Student: A glutamate just past the end of a strand sits at the heart of this site, on a STAS/SEC14 domain-containing protein from Chloroherpeton thalassium.

The target sequence is: MNSKYLMSENNQPETRFNITPDEKHLYLQIRVFQPITNDLVIHLVRAIVQTSRSHKLQKQLLDLRGIKQLQKSYQLYDPIHHGLMNFRALFKFQIAIVVSPSETPPDFIQTIFVKNGMNIKLFEDEAEALTWLDINS

The starting nanobody, numbered sequentially along its chain, is: DVQLVESGGGVVQPGGSLRLSCVASGYTVSSFSMGWYRQAPGKEREKVAHIYITGSISYADSAKGRFTISRDESKNTVYLQMNSLRPEDTAAYYCRAFSSDRNKVYWGQGTLVTVSS

Computed backbone of the complex, before any changes:
């Protein structure tokens, strides 16, 4: 699939993350290259929703292994207060998040996404994540 | 419940070898992402070696070529074979396992390795 880049809302090429369908068009592969901030999350969620609609895919592999000190990510907004509409679209998706092994799992995933009932799960193994998405058969 | 018990630490001379064992209970070692960490006095805990569920392996730069991580499903054990030991390898060594289902990291109690002449 030919999604070489995503455009930001100000029509600049998006450089903080990349979203592409896999070769068999079964899931979106999402890679993040910069620290997690509220602005990044807002733009990432919008891009995920737009790309998922364009490709008609509801399964996503979010790869955060390239981010240093992920556990110290910036405090995120309450989804109800600021980003609720964008976050509600995520309820339709199954999202596997892959992180590098570390002393503790990233706190923000547990606090914001899982507690709000989203179908999101954390993995240290990409193959395990794909199995959970029902992709590795 | 999940428990990890390390053994095999001790005192060795520089150039010596030790094999650390981490015996797991409450789960199968091949079903979890597992690794070895160490903490020297006054330093932060650091990753030494990791074995993924797929069997893929990752080493810290300081361990490459000298240490080997492996697992034995029949004994539900993960090993760290440490060769060519140096004084700077002196540390408490901890076994670590991650459970995606529980979103939880499990630690053993640690085993002490001392490398001195």
């Amino acid at each position: 699939m030919n999604s070489k880049y995503l455009m930001s809302e100000n029509n600049q090429p998006e450089t903080r993350f990349n979203i592409t369908p896999d070769e068999k068009h079964l899931y979106l592969q999402i890679r993040v290259f910069q620290p997690i901030t509220n602005d990044l999350v807002i733009h990432l969620v919008r891009a995920i929703v737009q790309t998922s609609r364009s490709h008609k895919l509801q399964k996503q592999l979010l790869d955060l292994r390239g981010i240093k000190q992920l556990q110290k990510s910036y405090q995120l907004y309450d989804p109800i207060h600021h980003g609720l509409m964008n976050f509600r679209a995520l309820f339709k998706f199954q999202i596997a998040i892959v992180v590098s092994p570390s002393e503790t799992p990233p706190d923000f995933i547990q606090t914001i996404f899982v507690k709000n009932g989203m179908n999101i799960k954390l993995f240290e193994d990409e193959a395990e994540a794909l199995t959970w998405l029902d992709i590795n058969s | 419940d999940v428990q990890l018990v390390e053994s095999g630490g001790g005192v060795v001379q520089p150039g010596g070898s030790l094999r650390l064992s981490c015996v797991a209970s409450g789960y199968t070692v091949s079903s979890f992402s597992m690794g070895w960490y160490r903490q020297a006095p006054g330093k932060e805990r650091e990753k030494v070696a990791h074995i993924y569920i797929t069997g893929s392996i990752s080493y810290a730069d300081s361990a490459k070529g000298r240490f080997t991580i492996s697992r034995d499903e029949s004994k539900n054990t993960v090993y760290l074979q440490m060769n060519s030991l140096r004084p700077e390898d002196t540390a408490a060594y901890y076994c670590r396992a991650f459970s995606s289902d529980r979103n939880k990291v499990y630690w053993g109690q640690g085993t002490l390795v001392t490398v001195s002449s």

How do they meet?

Tutor: All structures and binding outcomes here are computed, not measured. That glutamate is the target's Glu124, which hydrogen-bonds to binder Ser33 and forms a salt bridge with binder Arg96. Nearby on the target are the Lys121–Phe123 strand, acidic Asp125 and Glu128, and a proline-rich loop from Pro101 to Asp107. Each mutant is built on and compared with the best design so far, the incumbent.

Student: Is the binder edit Ser99→Asp predicted to outperform the incumbent?

Tutor: No, it underperforms. Neither side chain at this CDR3 position keeps steady contact with the target. Binder Thr54 gains a backbone hydrogen bond to target Asp125, but binder Ser100 loses its bond to the target's Leu122 backbone, so the cost may be indirect.

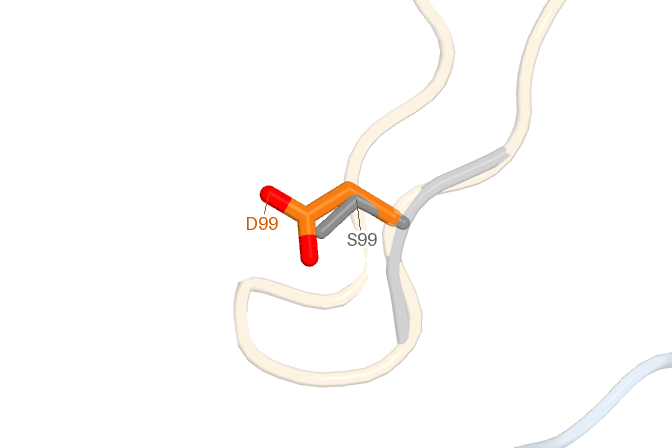
Ser99→Asp, with no target residue near enough to draw; close-ups show old side chains gray, new ones orange and target residues blue. In every panel, a dashed line is a polar contact in that particular model; the text follows the consensus of the predictions, so the two can differ.

Student: Does Asn103→Phe gain or lose predicted affinity?

Tutor: It loses a great deal. The CDR3 asparagine hydrogen-bonds to target Gln110, which a phenyl ring cannot do. The mutant has no reliable placement, so a poor fit for the ring is only an inference.

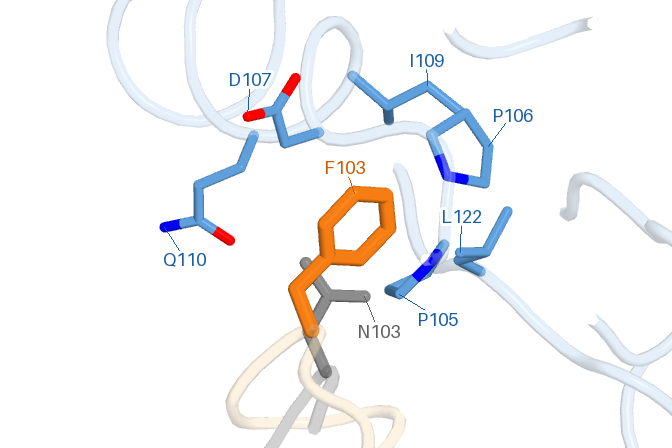
Asn103→Phe beside target Pro105, Pro106, Asp107, Ile109, Gln110 and Leu122.

Student: Is the predicted effect of Thr54→Ser positive, negative or null?

Tutor: Positive, and this mutant becomes the incumbent. In CDR2, threonine only grazes target Asp125 and Ala127, whereas serine makes a backbone hydrogen bond to Asp125. Shedding the methyl group may help the loop settle there.

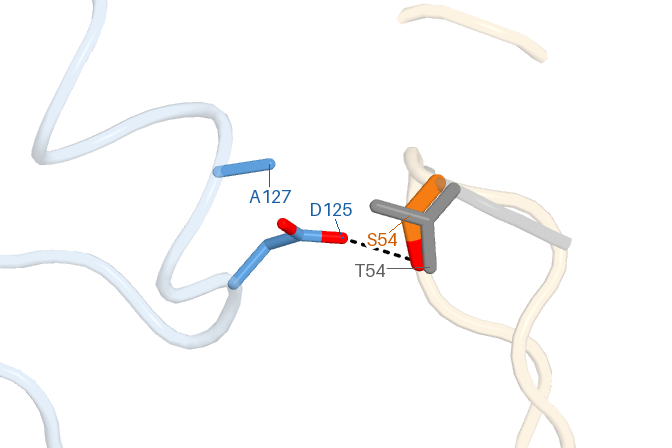
Thr54→Ser with target Asp125 and Ala127.

Student: Is Ser33→Thr expected to beat the incumbent?

Tutor: No, it falls far behind. This CDR1 serine packs against target Glu124 and hydrogen-bonds to it; threonine merely brushes Glu124 and Glu128. Among other shifts, binder Tyr52 leaves target Pro101, and binder Ile53 loses its backbone bond to Asp125. The hydroxyl remains, so the added methyl probably crowds a tight spot.

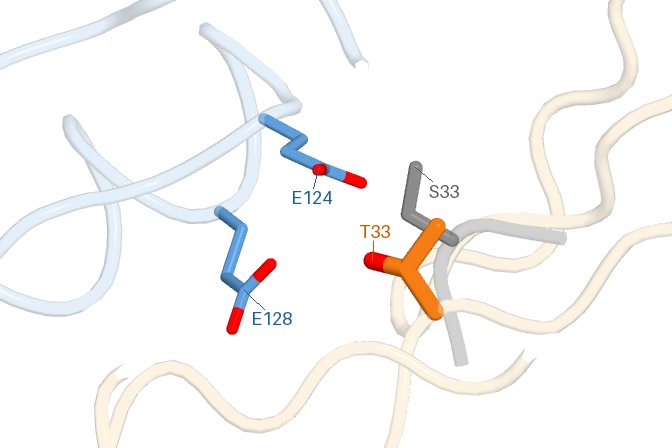
Ser33→Thr with target Glu124 and Glu128.

Student: Does modelled affinity rise or fall with Arg96→Asp?

Tutor: It falls sharply, and no dependable pose emerges. Besides pairing with target Glu124, this CDR3 arginine lies against Pro101 and hydrogen-bonds to the Ser102 backbone. Aspartate lacks that reach and would presumably repel the glutamate.

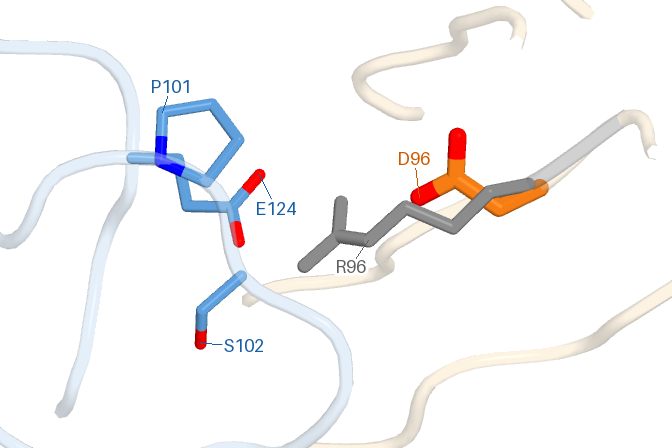
Arg96→Asp overlaid on the incumbent's pose, with target Pro101, Ser102 and Glu124.

Student: What is the computed effect of Ser31→Arg?

Tutor: Positive, so the edit is carried forward. The CDR1 serine has no lasting target contact, while arginine forms a salt bridge with target Glu128. A long, positive side chain seems well suited to reaching this acidic edge.

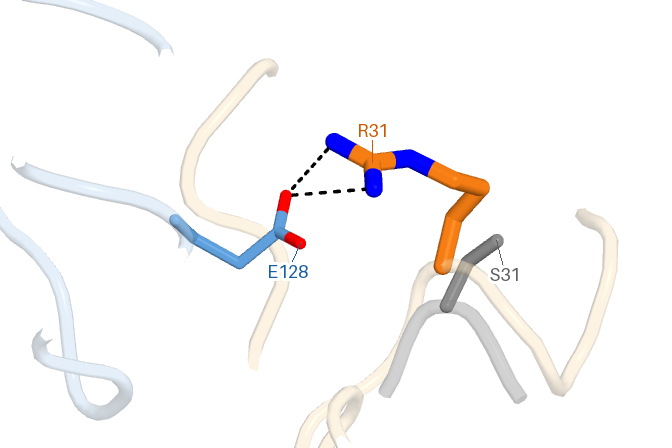
Ser31→Arg with target Glu128.

Student: Does Ile53→Asp outperform the incumbent in the predictions?

Tutor: No, it does much worse. The CDR2 isoleucine packs against target Asp125 and Glu128, with a backbone hydrogen bond to Asp125. Aspartate still touches Glu128 but puts negative charge near both acids, and binder Arg31 loses its salt bridge. Repulsion is the likely cause.

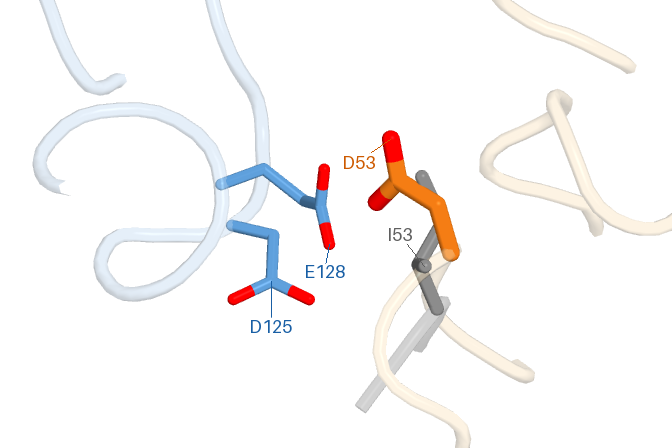
Ile53→Asp with target Asp125 and Glu128.

Student: Is Ser54→Leu/Phe98→Ile/Val105→Ser predicted to gain or lose affinity?

Tutor: It loses heavily, and its placement is uncertain. In the incumbent, Ser54 bonds to target Asp125, while in CDR3 Phe98 covers target Leu122, Phe123 and Glu124, and Val105 rests on Pro105. Losing nonpolar packing could matter, but no single edit can be blamed.

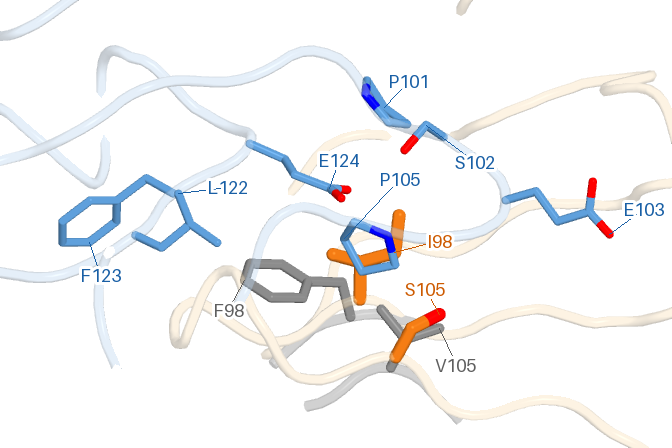
Phe98→Ile/Val105→Ser overlaid on the incumbent's pose, near target Pro105, Leu122, Phe123 and Glu124.

Student: Is Ile53→Val positive, negative or null for modelled affinity?

Tutor: Null, so the incumbent stays. Valine keeps the backbone bond to target Asp125 and the packing on Glu128, though it no longer packs against Asp125. Binder Phe98 also picks up target Pro105. A smaller nonpolar branch appears sufficient.

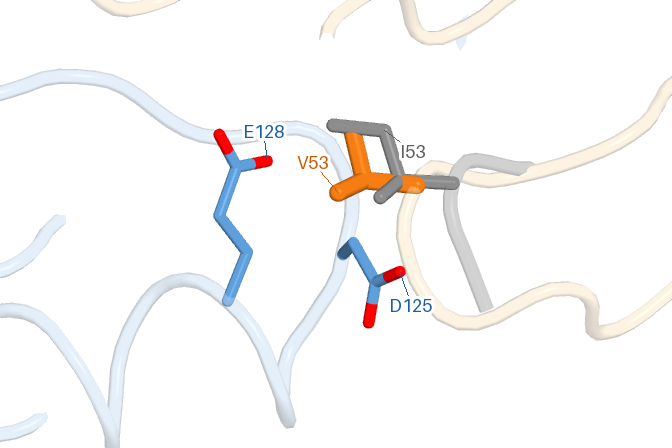
Ile53→Val with target Asp125 and Glu128.

Student: Should Tyr52→Lys/Arg96→Asn/Phe98→Met be expected to outperform the incumbent?

Tutor: No, it is far worse and finds no convincing pose. Tyr52, in CDR2, lies against target Pro101, Glu124 and Asp125. Replacing it along with Arg96 and Phe98 strips away much of what surrounds Glu124, though each edit's share is unknown.

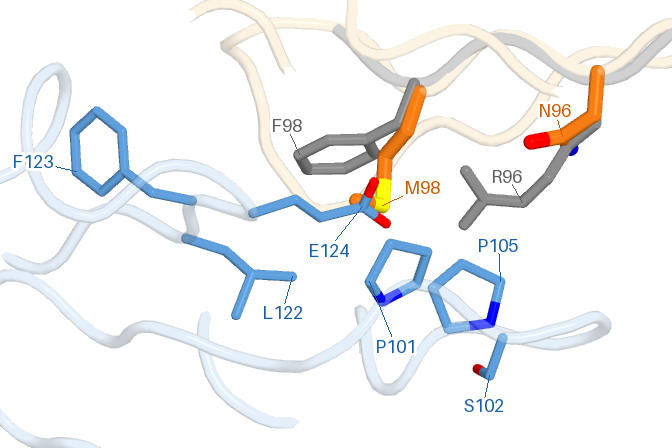
Arg96→Asn/Phe98→Met overlaid on the incumbent's pose, near target Pro101, Ser102, Leu122, Phe123 and Glu124.

Student: Does Phe32→Leu/Ile53→Val/Asn103→Gln gain or lose computed affinity?

Tutor: It gains, and the whole set enters the incumbent. Position 32 in CDR1 has no steady contact either way, and Val53 keeps only the packing on target Glu128. Where Asn103 leans on target Gln110, Gln103 packs against Phe108, Ile109, Lys121 and Leu122. Its backbone bonds to that of Phe108, and its side chain to the Leu122 backbone.

Nearby, binder Ser100 trades its Leu122 bond for bonds to Lys121 and Glu128, binder Val105 meets target Thr104, and binder Asp101 loses its salt bridge to Lys121. Glutamine's longer reach is a plausible explanation, but that edit is not tested alone.

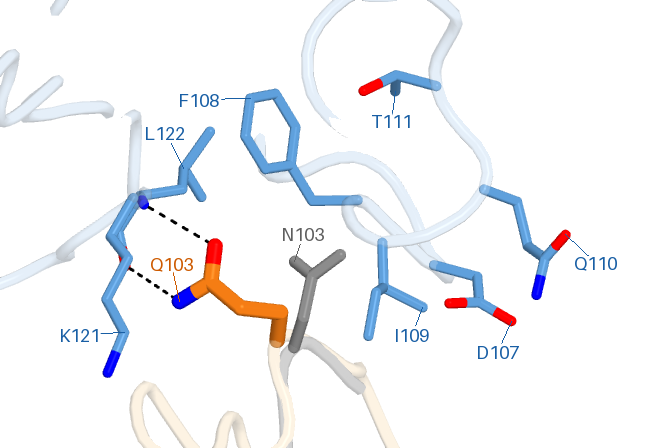
Asn103→Gln among target Phe108, Ile109, Gln110, Lys121 and Leu122.

Student: What effect is predicted for Ser100→Gly?

Tutor: Essentially none, and serine stays. It packs on target Phe123, hydrogen-bonds to Glu128 and makes a backbone bond to Lys121, while glycine only skims Lys121 and Leu122. The contacts do not explain why that loss costs so little.

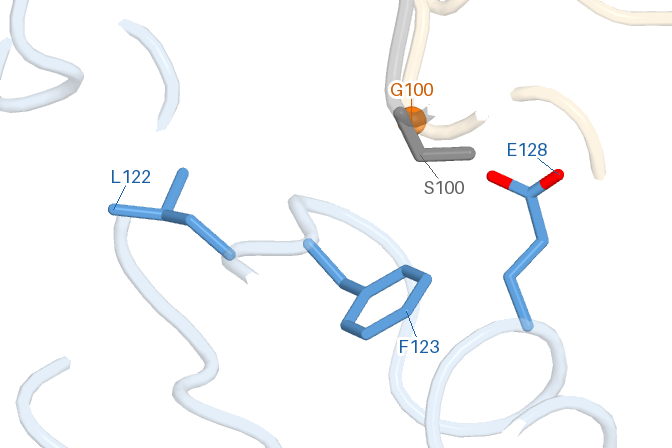
Ser100→Gly with target Leu122, Phe123 and Glu128.

Student: Does Gln103→Phe beat the incumbent in modelled binding?

Tutor: No, it underperforms. The ring packs on target Pro105, Pro106, Asp107, Gln110 and Leu122, but glutamine's bonds to Phe108 and Leu122 disappear. Binder Val105 also loses a backbone bond to target Pro106, and binder Arg31 sits near the like-charged Lys121, although binder Asp101 regains its salt bridge. Phenylalanine loses to both amides here, suggesting that hydrogen bonding matters more than bulk.

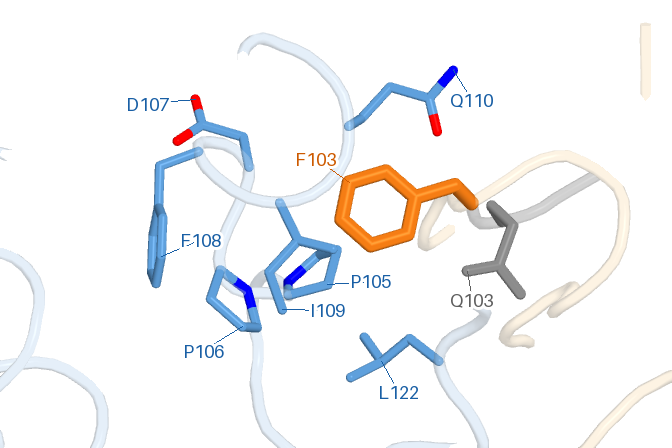
Gln103→Phe with target Pro105, Pro106, Asp107, Phe108, Gln110 and Leu122.

Student: Does predicted affinity rise or fall with Val53→Thr/Phe98→Met/Ser100→Gln?

Tutor: It falls. Thr53 still packs on target Glu128, and Gln100 keeps serine's contacts with Phe123 and Glu128, though not the backbone bond to Lys121. Met98 touches Thr104, Leu122 and Glu124 as the ring does, but misses Phe123. That gap may contribute, yet these edits cannot be separated.

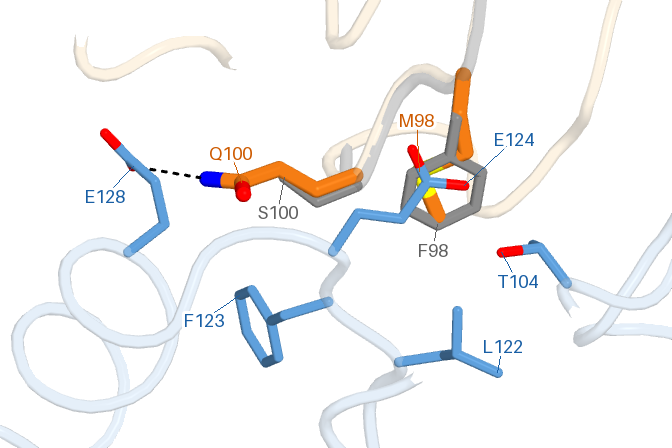
Phe98→Met/Ser100→Gln with target Thr104, Leu122, Phe123, Glu124 and Glu128.

Student: Is the computed effect of Asp101→Tyr positive, negative or null?

Tutor: Null, and the edit is not kept. In this incumbent the CDR3 aspartate only grazes target Lys121, and tyrosine does the same. Binder Ser100 loses its backbone bond to Lys121 at no evident cost.

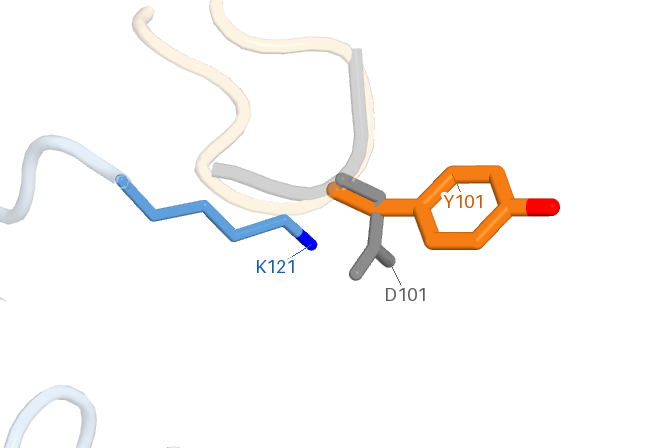
Asp101→Tyr with target Lys121.

Student: Is Asp101→Ala predicted to outperform the incumbent?

Tutor: No, it is on par, so aspartate remains. Alanine also just brushes target Lys121. With acidic, aromatic and small side chains faring alike, this position appears to contribute little.

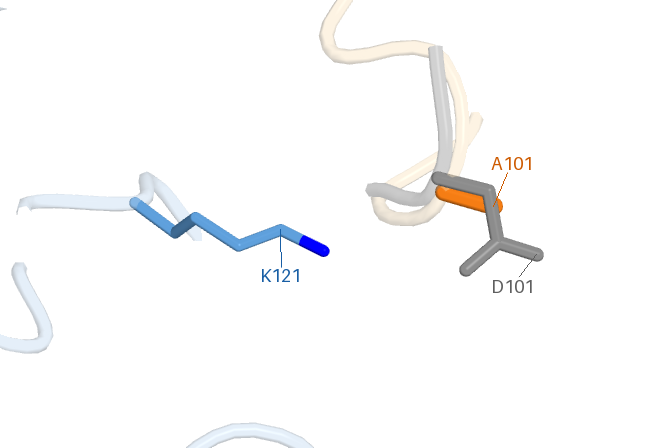
Asp101→Ala with target Lys121.

Student: Does Phe98→Leu gain or lose modelled affinity?

Tutor: It loses. Phenylalanine spans target Thr104, Leu122, Phe123 and Glu124, whereas leucine packs only on Glu124, and binder Ser100 loses its backbone bond to Lys121. This lone edit suggests that the broad ring supplies something that being nonpolar does not.

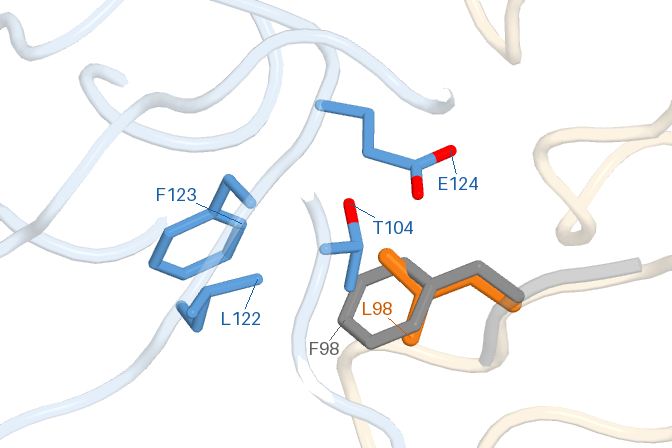
Phe98→Leu with target Thr104, Leu122, Phe123 and Glu124.

Student: What is the predicted effect of Tyr52→Lys/Phe98→Tyr/Gln103→Met?

Tutor: Negative. Lys52 touches target Asp125 instead of Pro101 and Glu124. Tyr98 adds a hydrogen bond to the Leu122 backbone but misses Phe123. Met103 packs on Gln110 and Lys121 without glutamine's hydrogen bonds, and binder Val105 leaves target Pro106. Bonds regained by binder Val53 and Asp101 apparently do not compensate, and the loss cannot be pinned on one edit.

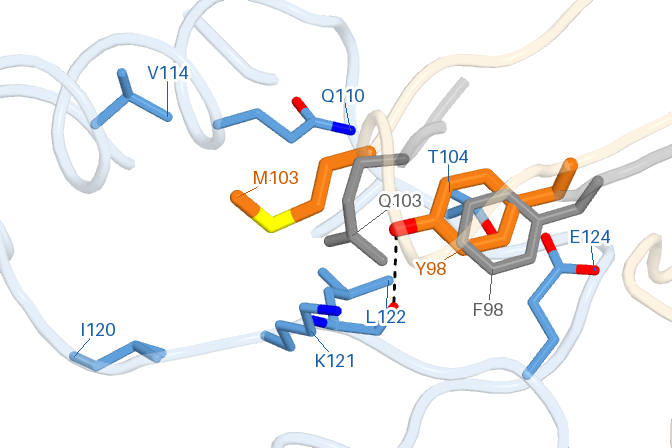
Phe98→Tyr/Gln103→Met with target Thr104, Gln110, Lys121, Leu122 and Glu124.

Student: Which design is best overall?

Tutor: The one carrying Ser31→Arg/Phe32→Leu/Ile53→Val/Thr54→Ser/Asn103→Gln. It is predicted to bind far better than the start, with a confidently modelled interface.

Its sequence is: DVQLVESGGGVVQPGGSLRLSCVASGYTVSRLSMGWYRQAPGKEREKVAHIYVSGSISYADSAKGRFTISRDESKNTVYLQMNSLRPEDTAAYYCRAFSSDRQKVYWGQGTLVTVSS

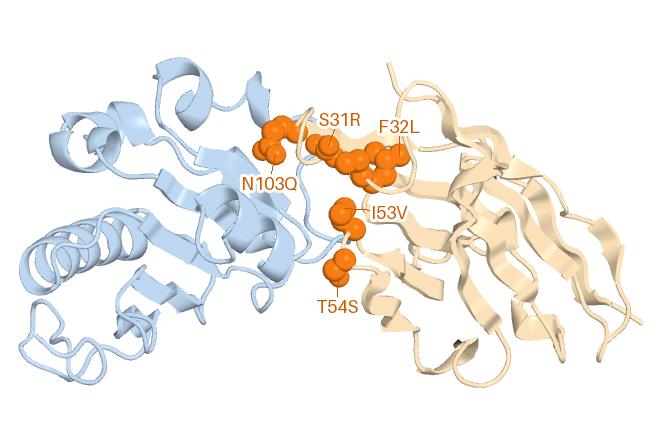
The final complex, target pale blue and binder pale orange, with side chains that differ from the start as orange spheres.

Student: What does this target want from a binder?

Tutor: The predictions favor surrounding target Glu124 with a small hydroxyl at binder position 33, a long positive side chain at 96, and a phenyl ring at 98 that also covers Leu122 and Phe123. The best design retains Tyr52 against target Pro101 and Val105 along the proline-rich loop, though neither is tested alone. At 103 it has glutamine, bridging target Phe108 and Leu122.

Along the acidic edge, the predictions favor serine at 54, valine or isoleucine at 53, and arginine at 31, although its salt bridge is not among the final design's contacts. Position 100 tolerates glycine, and 101 accepts varied side chains. They disfavor aspartate at 53, 96 or 99, threonine at 33, leucine at 98 and phenylalanine at 103.